# Changes to a minibinder against a bacterial macro domain

The target was a bacterial macro domain-containing protein, possibly a single domain of a longer chain. The site consisted mostly of loops, including a run of glycines, together with neighbouring helices.

Target sequence: MSIKIIQGDITSAAVDAIVNAANPTMLGGGGVDGAIHRAAGPQLLEACRKVPVINGVRCPFGEARITTAGKLPAKFVIHTAGPIYSQSAVPAEVLASSYRNALRLALGNGCKSIALPAISCGVYGYPLDEAAKIAVNVCLEGEFKCLDKIFYLFSEEVANVWLRELNRSM

Starting binder, a helical design of 79 residues: GVFREVIDLLDRLMDRLDEEFRAAAVWVRDLLRYALRNPDDPRMREYAAENAAYNLELLAKEGYISEEQADRLIRRLYQ

Here is the predicted structure of the unmutated complex.
């Protein structure tokens, strides 16, 4: 299948699953998480509240959870909590796990296309070059070759970093 | 300042909150504490304020605090 880079708003992605850069509570927040909840409407929060709380969180760092998508032009939202870079002992492993688990949930739910943000690259502070390498390398794993992967990246700076990494890796 | 005021509020509510809201309160409190310890990171401060505001609205909607109290704190979080 493919990996595409779009500078654009992930809430407009017409795909089977939209990935949300969530926090571990899954109850909404700032950044892309807030934008996704605003665009999806209240049904998304209702779906998130049904995810069980285990050991104080709904979605531990590096894990993923799937919900319906409310008013988004997708069938599902896949929520993942990427690492807070400065607080994680193993941020590269956690970030790769976030991407891998999100892609696996998409496959397990019959998705053919998935829209991805730059997980942990906003206020969570993941250095762009390092995050792009991890994101692209995980998306290129043979397990995920059947998925169309589309990165919706907010800024020209982030999109250019992802494009350079994709070109280097292909 | 307002970050400490929200932290104190969440601490006072902690034993009264159902598990799903207690977990969110702990996470928001820790995020606010992190932002206070890292004053040279204005993006993290903005993110902490947004998360606190969102969770204050949720707590008010669920009846743990008044809408007036939530609105007052939220306005200050964005100053």
């Amino acid at each position: 299948m493919s990996i595409k880079i779009i500078q654009g708003d992930i809430t407009s992605a017409a795909v089977d699953a939209i990935v949300n850069a969530a926090n571990p509570t899954m109850l909404g927040g700032g950044g892309v998480d807030g934008a996704i909840h605003r665009a999806a409407g209240p049904q998304l929060l209702e779906a998130c509240r049904k995810v069980p709380v285990i050991n104080g969180v709904r979605c531990p760092f590096g894990e993923a959870r799937i919900t319906t998508a409310g008013k988004l032009p997708a069938k599902f939202v896949i929520h993942t909590a990427g690492p807070i870079y400065s607080q994680s002992a193993v941020p590269a492993e956690v970030l790769a796990s976030s991407y891998r688990n999100a892609l696996r949930l998409a496959l397990g739910n019959g998705c053919k296309s998935i829209a991805l943000p730059a997980i942990s690259c906003g206020v969570y502070g993941y250095p762009l070059d390092e995050a792009a390498k991890i994101a692209v390398n995980v998306c290129l794993e043979g397990e995920f070759k059947c998925l169309d992967k589309i990165f919706y990246l907010f800024s020209e700076e982030v999109a250019n970093v992802w494009l350079r990494e994709l070109n280097r890796s292909m | 300042g307002v970050f400490r005021e929200v932290i104190d509020l969440l601490d006072r509510l902690m034993d009264r909150l159902d598990e799903e809201f207690r977990a969110a309160a702990v996470w928001v409190r820790d995020l606010l504490r992190y932002a206070l310890r890292n004053p040279d990171d204005p993006r993290m401060r903005e993110y902490a304020a947004e998360n606190a505001a969102y969770n204050l609205e949720l707590l008010a909607k669920e009846g743990y605090i008044s809408e007036e109290q939530a609105d007052r704190l939220i306005r200050r979080l964005y100053q």

All structures and outcomes here came from computation, and none was measured. A script chose the changes, and each mutant was built on and compared with the incumbent, the best design up to that point.

## 1. Asn51 to Glu

Asn51, on binder helix 3, only grazed target Asn23 and the glycines Gly28 to Gly30. Changing it to Glu was predicted to be harmless but brought no gain, so the starting design remained the incumbent.

Glu51 hydrogen-bonded to target Asn23 and the Gly30 backbone. Binder Tyr54 also gained contact with target Gly29, while binder Ala24 lost its contact with target Thr25. That loss, or the cost of partly burying a charge, may have offset the new bonds.

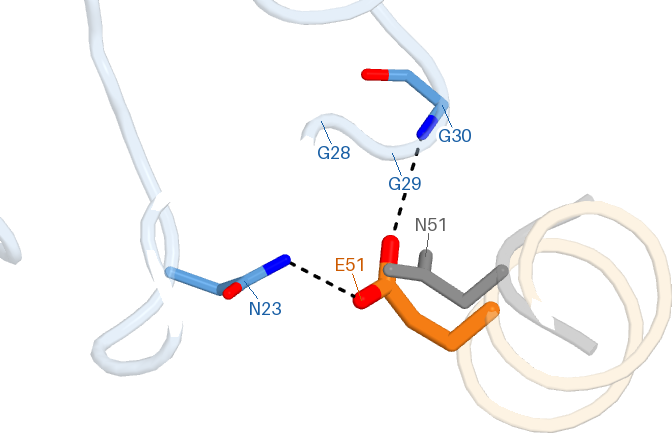
Binder Asn51 (gray) changed to Glu (orange), with target Asn23 and Gly28 to Gly30 in blue. Each close-up shows one of several predicted models, with close polar atoms joined by dashes; the text goes by what most predictions agree on, which may be fewer bonds.

## 2. Glu19 to Leu and Tyr47 to Phe

Glu19, on binder helix 2, rested against target Val53. Tyr47, on helix 3, lay against target Gly30, Val123 and Tyr124 and hydrogen-bonded to Tyr124. Changing them to Leu and Phe was predicted to impair binding, and the mutant was dropped.

It could not be placed reliably on the target. Both changes removed polar groups, but their effects could not be separated.

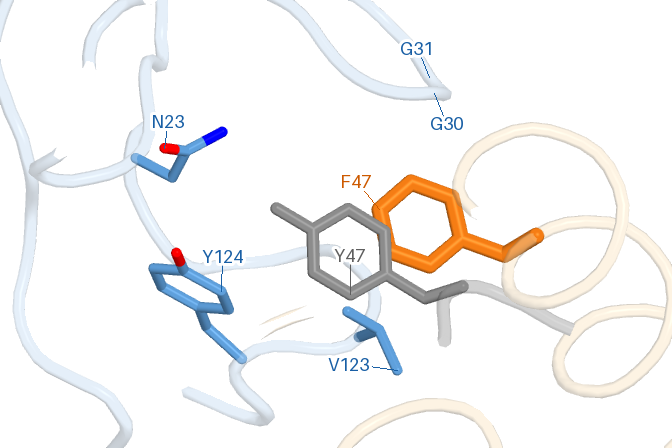
Binder Tyr47 to Phe, near target Gly30, Val123 and Tyr124.

## 3. Ala24 to Ser and Trp27 to Asn

On binder helix 2, Ser replaced Ala24, which touched target Thr25, and Asn replaced Trp27, which covered target Asn23, Pro24 and Thr25. The mutant was predicted to bind more weakly and was not kept.

Its position on the target was uncertain. Trading a broad indole ring for a small amide plausibly removed useful packing, although the serine may also have contributed.

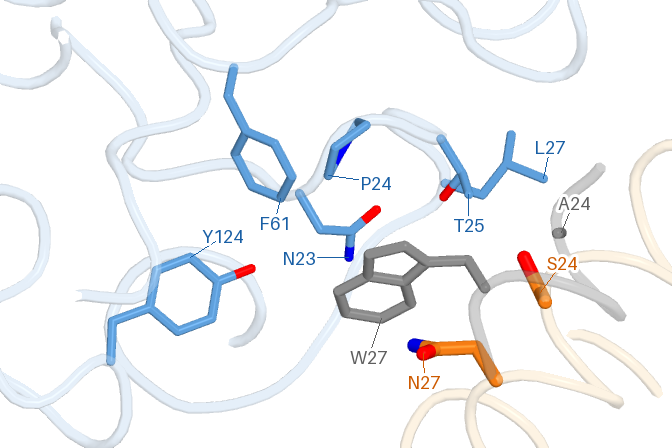
Binder Trp27 to Asn and Ala24 to Ser, beside target Asn23, Pro24 and Thr25.

## 4. Phe21 to Gln and Leu58 to Phe

Binder Phe21, on helix 2, leaned on target Arg49, and binder Leu58, on helix 3, met target Leu27. Introducing Gln and Phe at these positions was predicted to be harmful, and the incumbent stood.

No dependable arrangement of the complex emerged. Either lost nonpolar surface at 21 or crowding by a rigid ring at 58 could have been responsible.

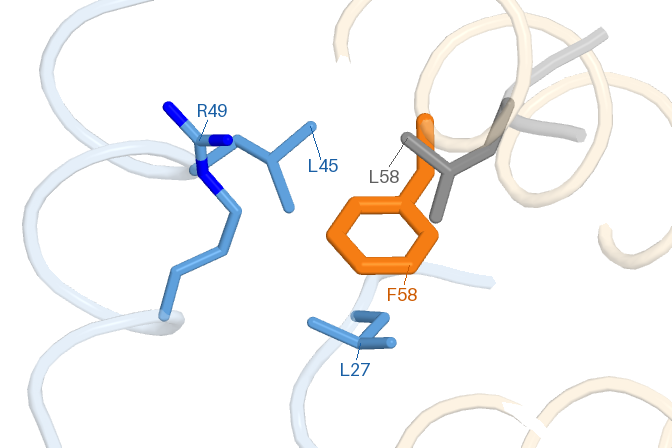
Binder Leu58 to Phe, with target Leu27, Leu45 and Arg49.

## 5. Glu19 to Asp and Trp27 to Lys

This mutant shortened binder Glu19, next to target Val53, and put Lys in place of binder Trp27, over target Asn23 to Thr25. The modelled interface deteriorated, and both changes were discarded.

The placement was too doubtful to assign contacts. A flexible, charged lysine seemed a poor substitute for a flat ring, but as in mutant 3, Trp27 had not been changed alone.

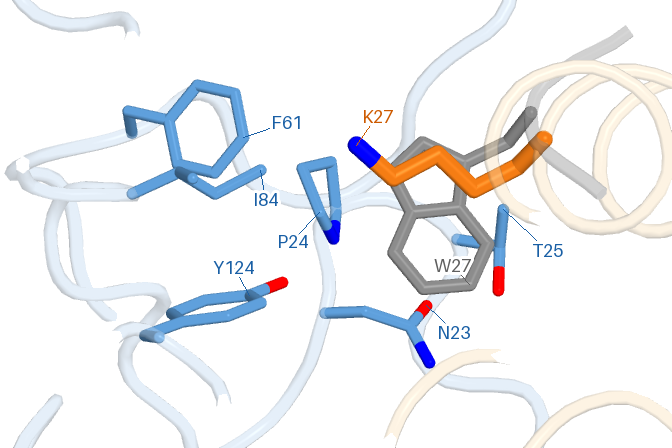
Binder Trp27 to Lys, among target Pro24, Phe61, Ile84 and Tyr124.

## 6. Tyr54 to Trp

Tyr54, on binder helix 3, sat against target Leu27 and Gly28. With Trp there, the binder was predicted to bind more tightly, and this mutant became the incumbent.

Trp54 spread across target Gly28, Gly29, Gly34 and His37 and hydrogen-bonded to the Gly29 backbone. Glycines leave their backbone accessible, so this surface probably suited a large flat ring with its own NH donor.

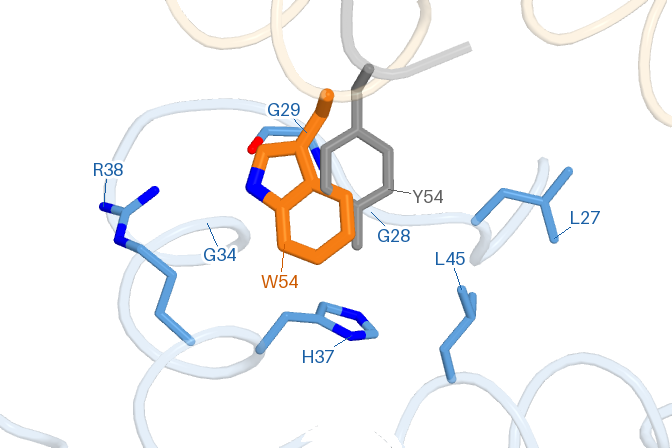
Binder Tyr54 to Trp, with target Leu27, Gly28, Gly29, Gly34 and His37.

## 7. Glu19 to Ile and Trp54 to Tyr

Binder Glu19, now just brushing target Gly56, became Ile, while binder Trp54, which spanned the target's glycine loop and His37, returned to Tyr. The pair was predicted to impair binding severely, so the incumbent kept Trp54.

The mutant had no trustworthy docked position. The reversion presumably surrendered the indole's packing and hydrogen bond, and Ile19 may have added to the damage.

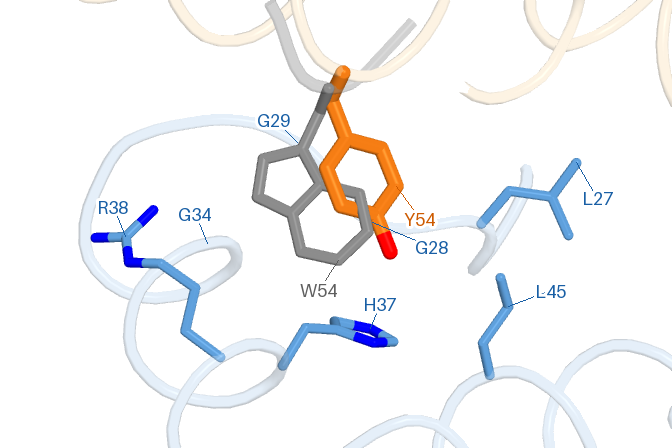
Binder Trp54 to Tyr, facing target Gly28, Gly29, Gly34 and His37.

## 8. Ala23 to Gln and Glu50 to Arg

Ala23, on binder helix 2, contacted target Gly56. Glu50, on helix 3, lay against target Gly30 and hydrogen-bonded to the Gly31 backbone. With Gln and Arg in their places, weaker binding was predicted, and the mutant was set aside.

The model did not settle on a binding geometry. Gln may have been too bulky for its space, and Arg could not accept a backbone hydrogen bond as a carboxylate can. Neither explanation was tested separately.

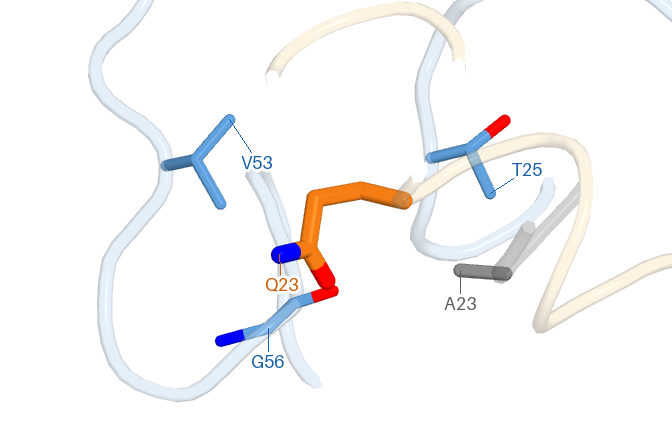
Binder Ala23 to Gln, near target Thr25, Val53 and Gly56.

## 9. Trp54 to His

His replaced binder Trp54, which covered target Gly28, Gly29, Gly34 and His37 and bonded to the Gly29 backbone. The change was predicted to be harmful and was not carried forward.

His54 kept only a faint contact with target Gly29. Although histidine can also donate a hydrogen bond, its ring was probably too small to span this patch, consistent with Trp also outperforming Tyr.

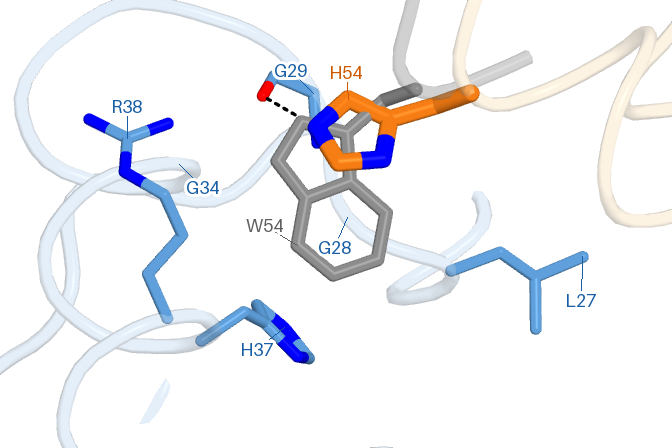
Binder Trp54 to His, beside target Gly28, Gly29, Gly34 and His37.

## 10. Ala23 to Gly

Binder Ala23 sat against target Gly56, and changing it to Gly removed its methyl group. The modelled interface improved greatly, making this mutant the incumbent.

Gly23 only skimmed target Thr25 and Gly56, so its contacts did not explain the gain. Glycine usually costs helix stability, but here the missing side chain may have let helix 2 seat more comfortably against the target loops. That would also fit the result with Gln in mutant 8.

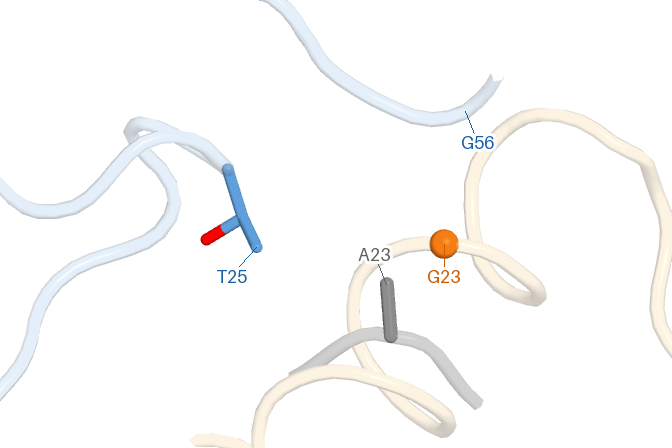
Binder Ala23 to Gly, with target Thr25 and Gly56.

## 11. Leu31 to Met and Glu62 to Asp

Leu31, on binder helix 2, had no consistent contact with the target, whereas Glu62, on helix 3, formed a salt bridge with target Arg49. Changing them to Met and Asp was predicted to be helpful, and both entered the incumbent.

Asp62 preserved the salt bridge, Met31 still had no regular target partner, and binder Phe21 no longer rested on target Arg49. The contacts offered no clear reason for the gain. A shorter acid might have held the arginine better, or Met might have adjusted the binder's own packing.

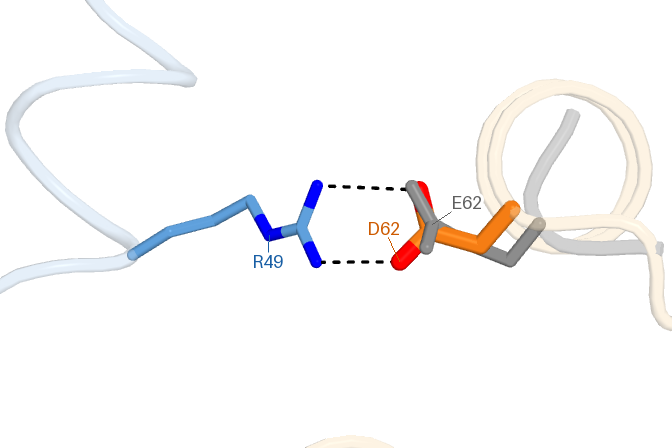
Binder Glu62 to Asp, opposite target Arg49.

## 12. Glu19 to Phe and Arg43 to Trp

Aromatic side chains replaced binder Glu19, in marginal contact with target Val53 and Gly56, and binder Arg43, on helix 3 at the fringe of target Val123. This mutant was predicted to bind far more weakly and was rejected.

No reliable complex was obtained, and the large rings may have lacked room. Every mutant that replaced Glu19 had fared worse, though always with a second change present.

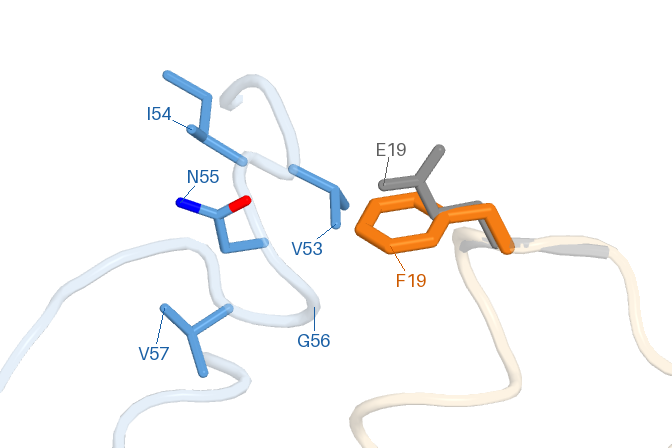
Binder Glu19 to Phe, laid onto the earlier design's pose, beside target Val53 to Val57.

## 13. Asp62 to Leu

Binder Asp62, salt-bridged to target Arg49, was changed to Leu, which is similarly branched but uncharged. The modelled interface deteriorated sharply, and Asp62 stayed.

Leu62 hardly reached target Arg49. Binder Leu58 also lost contact with that arginine, while binder Phe21 regained it. Because both Glu and Asp had formed the salt bridge, the missing negative charge was the likely cause.

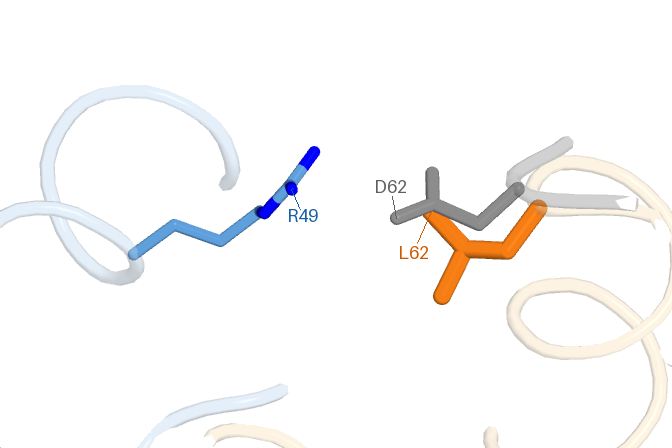
Binder Asp62 to Leu, next to target Arg49.

## 14. Tyr47 to Phe and Asn51 to Glu

Binder Tyr47 still contacted target Gly30, Val123 and Tyr124, with a hydrogen bond to Tyr124. Binder Asn51 by now hydrogen-bonded to target Asn23 and touched Gly29. Together, Phe47 and Glu51 were predicted to improve binding, and both were carried forward.

Phe47 retained the ring contacts without the hydrogen bond. Glu51 kept the contacts of Asn and added a bond to the target's Gly30 backbone, despite lying near the like charge of target Asp33. Binder Glu50 also gained contact with target Gly29.

Closer engagement of the glycine loop may have explained the gain. Glu51 alone had been neutral in mutant 1, and Phe47 had lost alongside Leu19 in mutant 2, so the pairing or the intervening changes may have mattered.

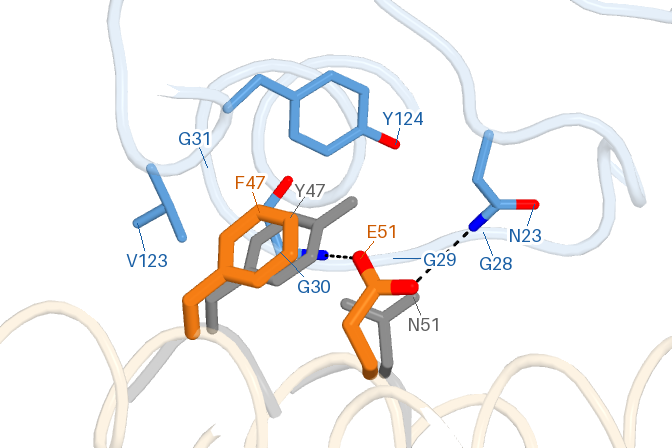
Binder Tyr47 to Phe and Asn51 to Glu, with target Asn23, Gly28 to Gly31, Val123 and Tyr124.

## 15. Phe21 to Met and Met44 to Ile

Met replaced binder Phe21, which lay only loosely against target Arg49, and Ile replaced binder Met44, which met target Val123 from helix 3. Tighter binding was predicted, and the mutant became the incumbent.

Met21 lightly touched target Leu27 and Arg49, and Ile44 stayed on target Val123. Binder Glu19 gained a hydrogen bond to the target's Asn55 backbone, and binder Glu20 settled against target Val53 and Arg58. A flexible Met may have eased helix 2 into place, or Ile may have fitted the valine better; neither was isolated.

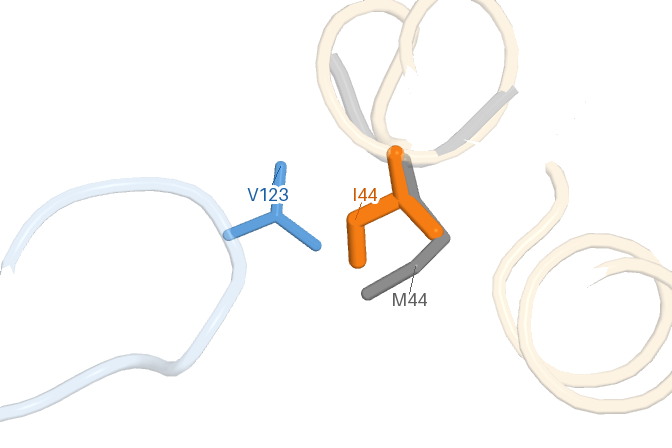
Binder Met44 to Ile, beside target Val123.

## The final design and what the target favored

Mutant 15 was the best design overall. It carried Met21, Gly23, Met31, Ile44, Phe47, Glu51, Trp54 and Asp62, and was predicted to bind far more tightly than the start, with a confidently modelled interface.

Final sequence: GVFREVIDLLDRLMDRLDEEMRGAAVWVRDMLRYALRNPDDPRIREFAAEEAAWNLELLAKDGYISEEQADRLIRRLYQ

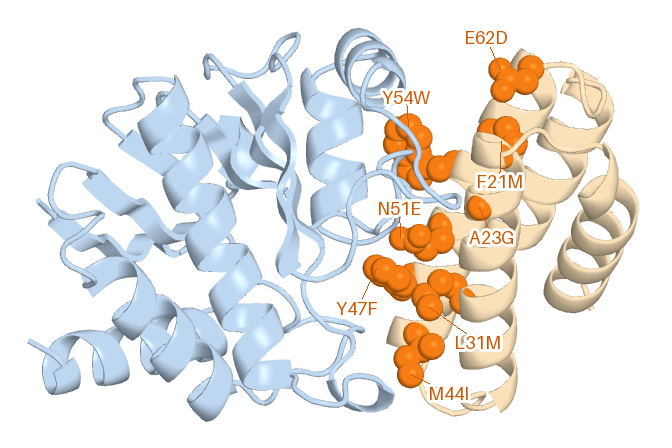
The whole final complex, with the target in pale blue, the binder in pale orange and side chains that differ from the start as orange spheres.

The predictions favored broad aromatic rings against the target's loops. Trp at binder position 54 covered the glycine loop and target His37, while binder Trp27 lay against target Asn23 to Thr25, Phe61, Ile84 and Tyr124. Nonpolar side chains extended the contact, with binder Ile44 and Phe47 at target Val123, binder Ala24 at target Thr25, and binder Leu58 at target Leu27 and Arg49. At binder position 23, Gly was strongly preferred to Ala.

The favored design also placed acids against the target's arginines and exposed backbone. The clearest case was binder Asp62 with target Arg49. Binder Glu20 paired with target Arg49 and Arg58, and binder Glu50 with target Arg38, while binder Glu19, Glu50 and Glu51 hydrogen-bonded to the backbone of target loops.

The predictions argued most directly against a smaller ring at binder position 54 and a nonpolar replacement for the acid at 62. Replacing binder Glu19 or Trp27, enlarging residue 23 beyond Ala, and reversing the charge at 50 also looked unfavorable, although that evidence came only from paired changes.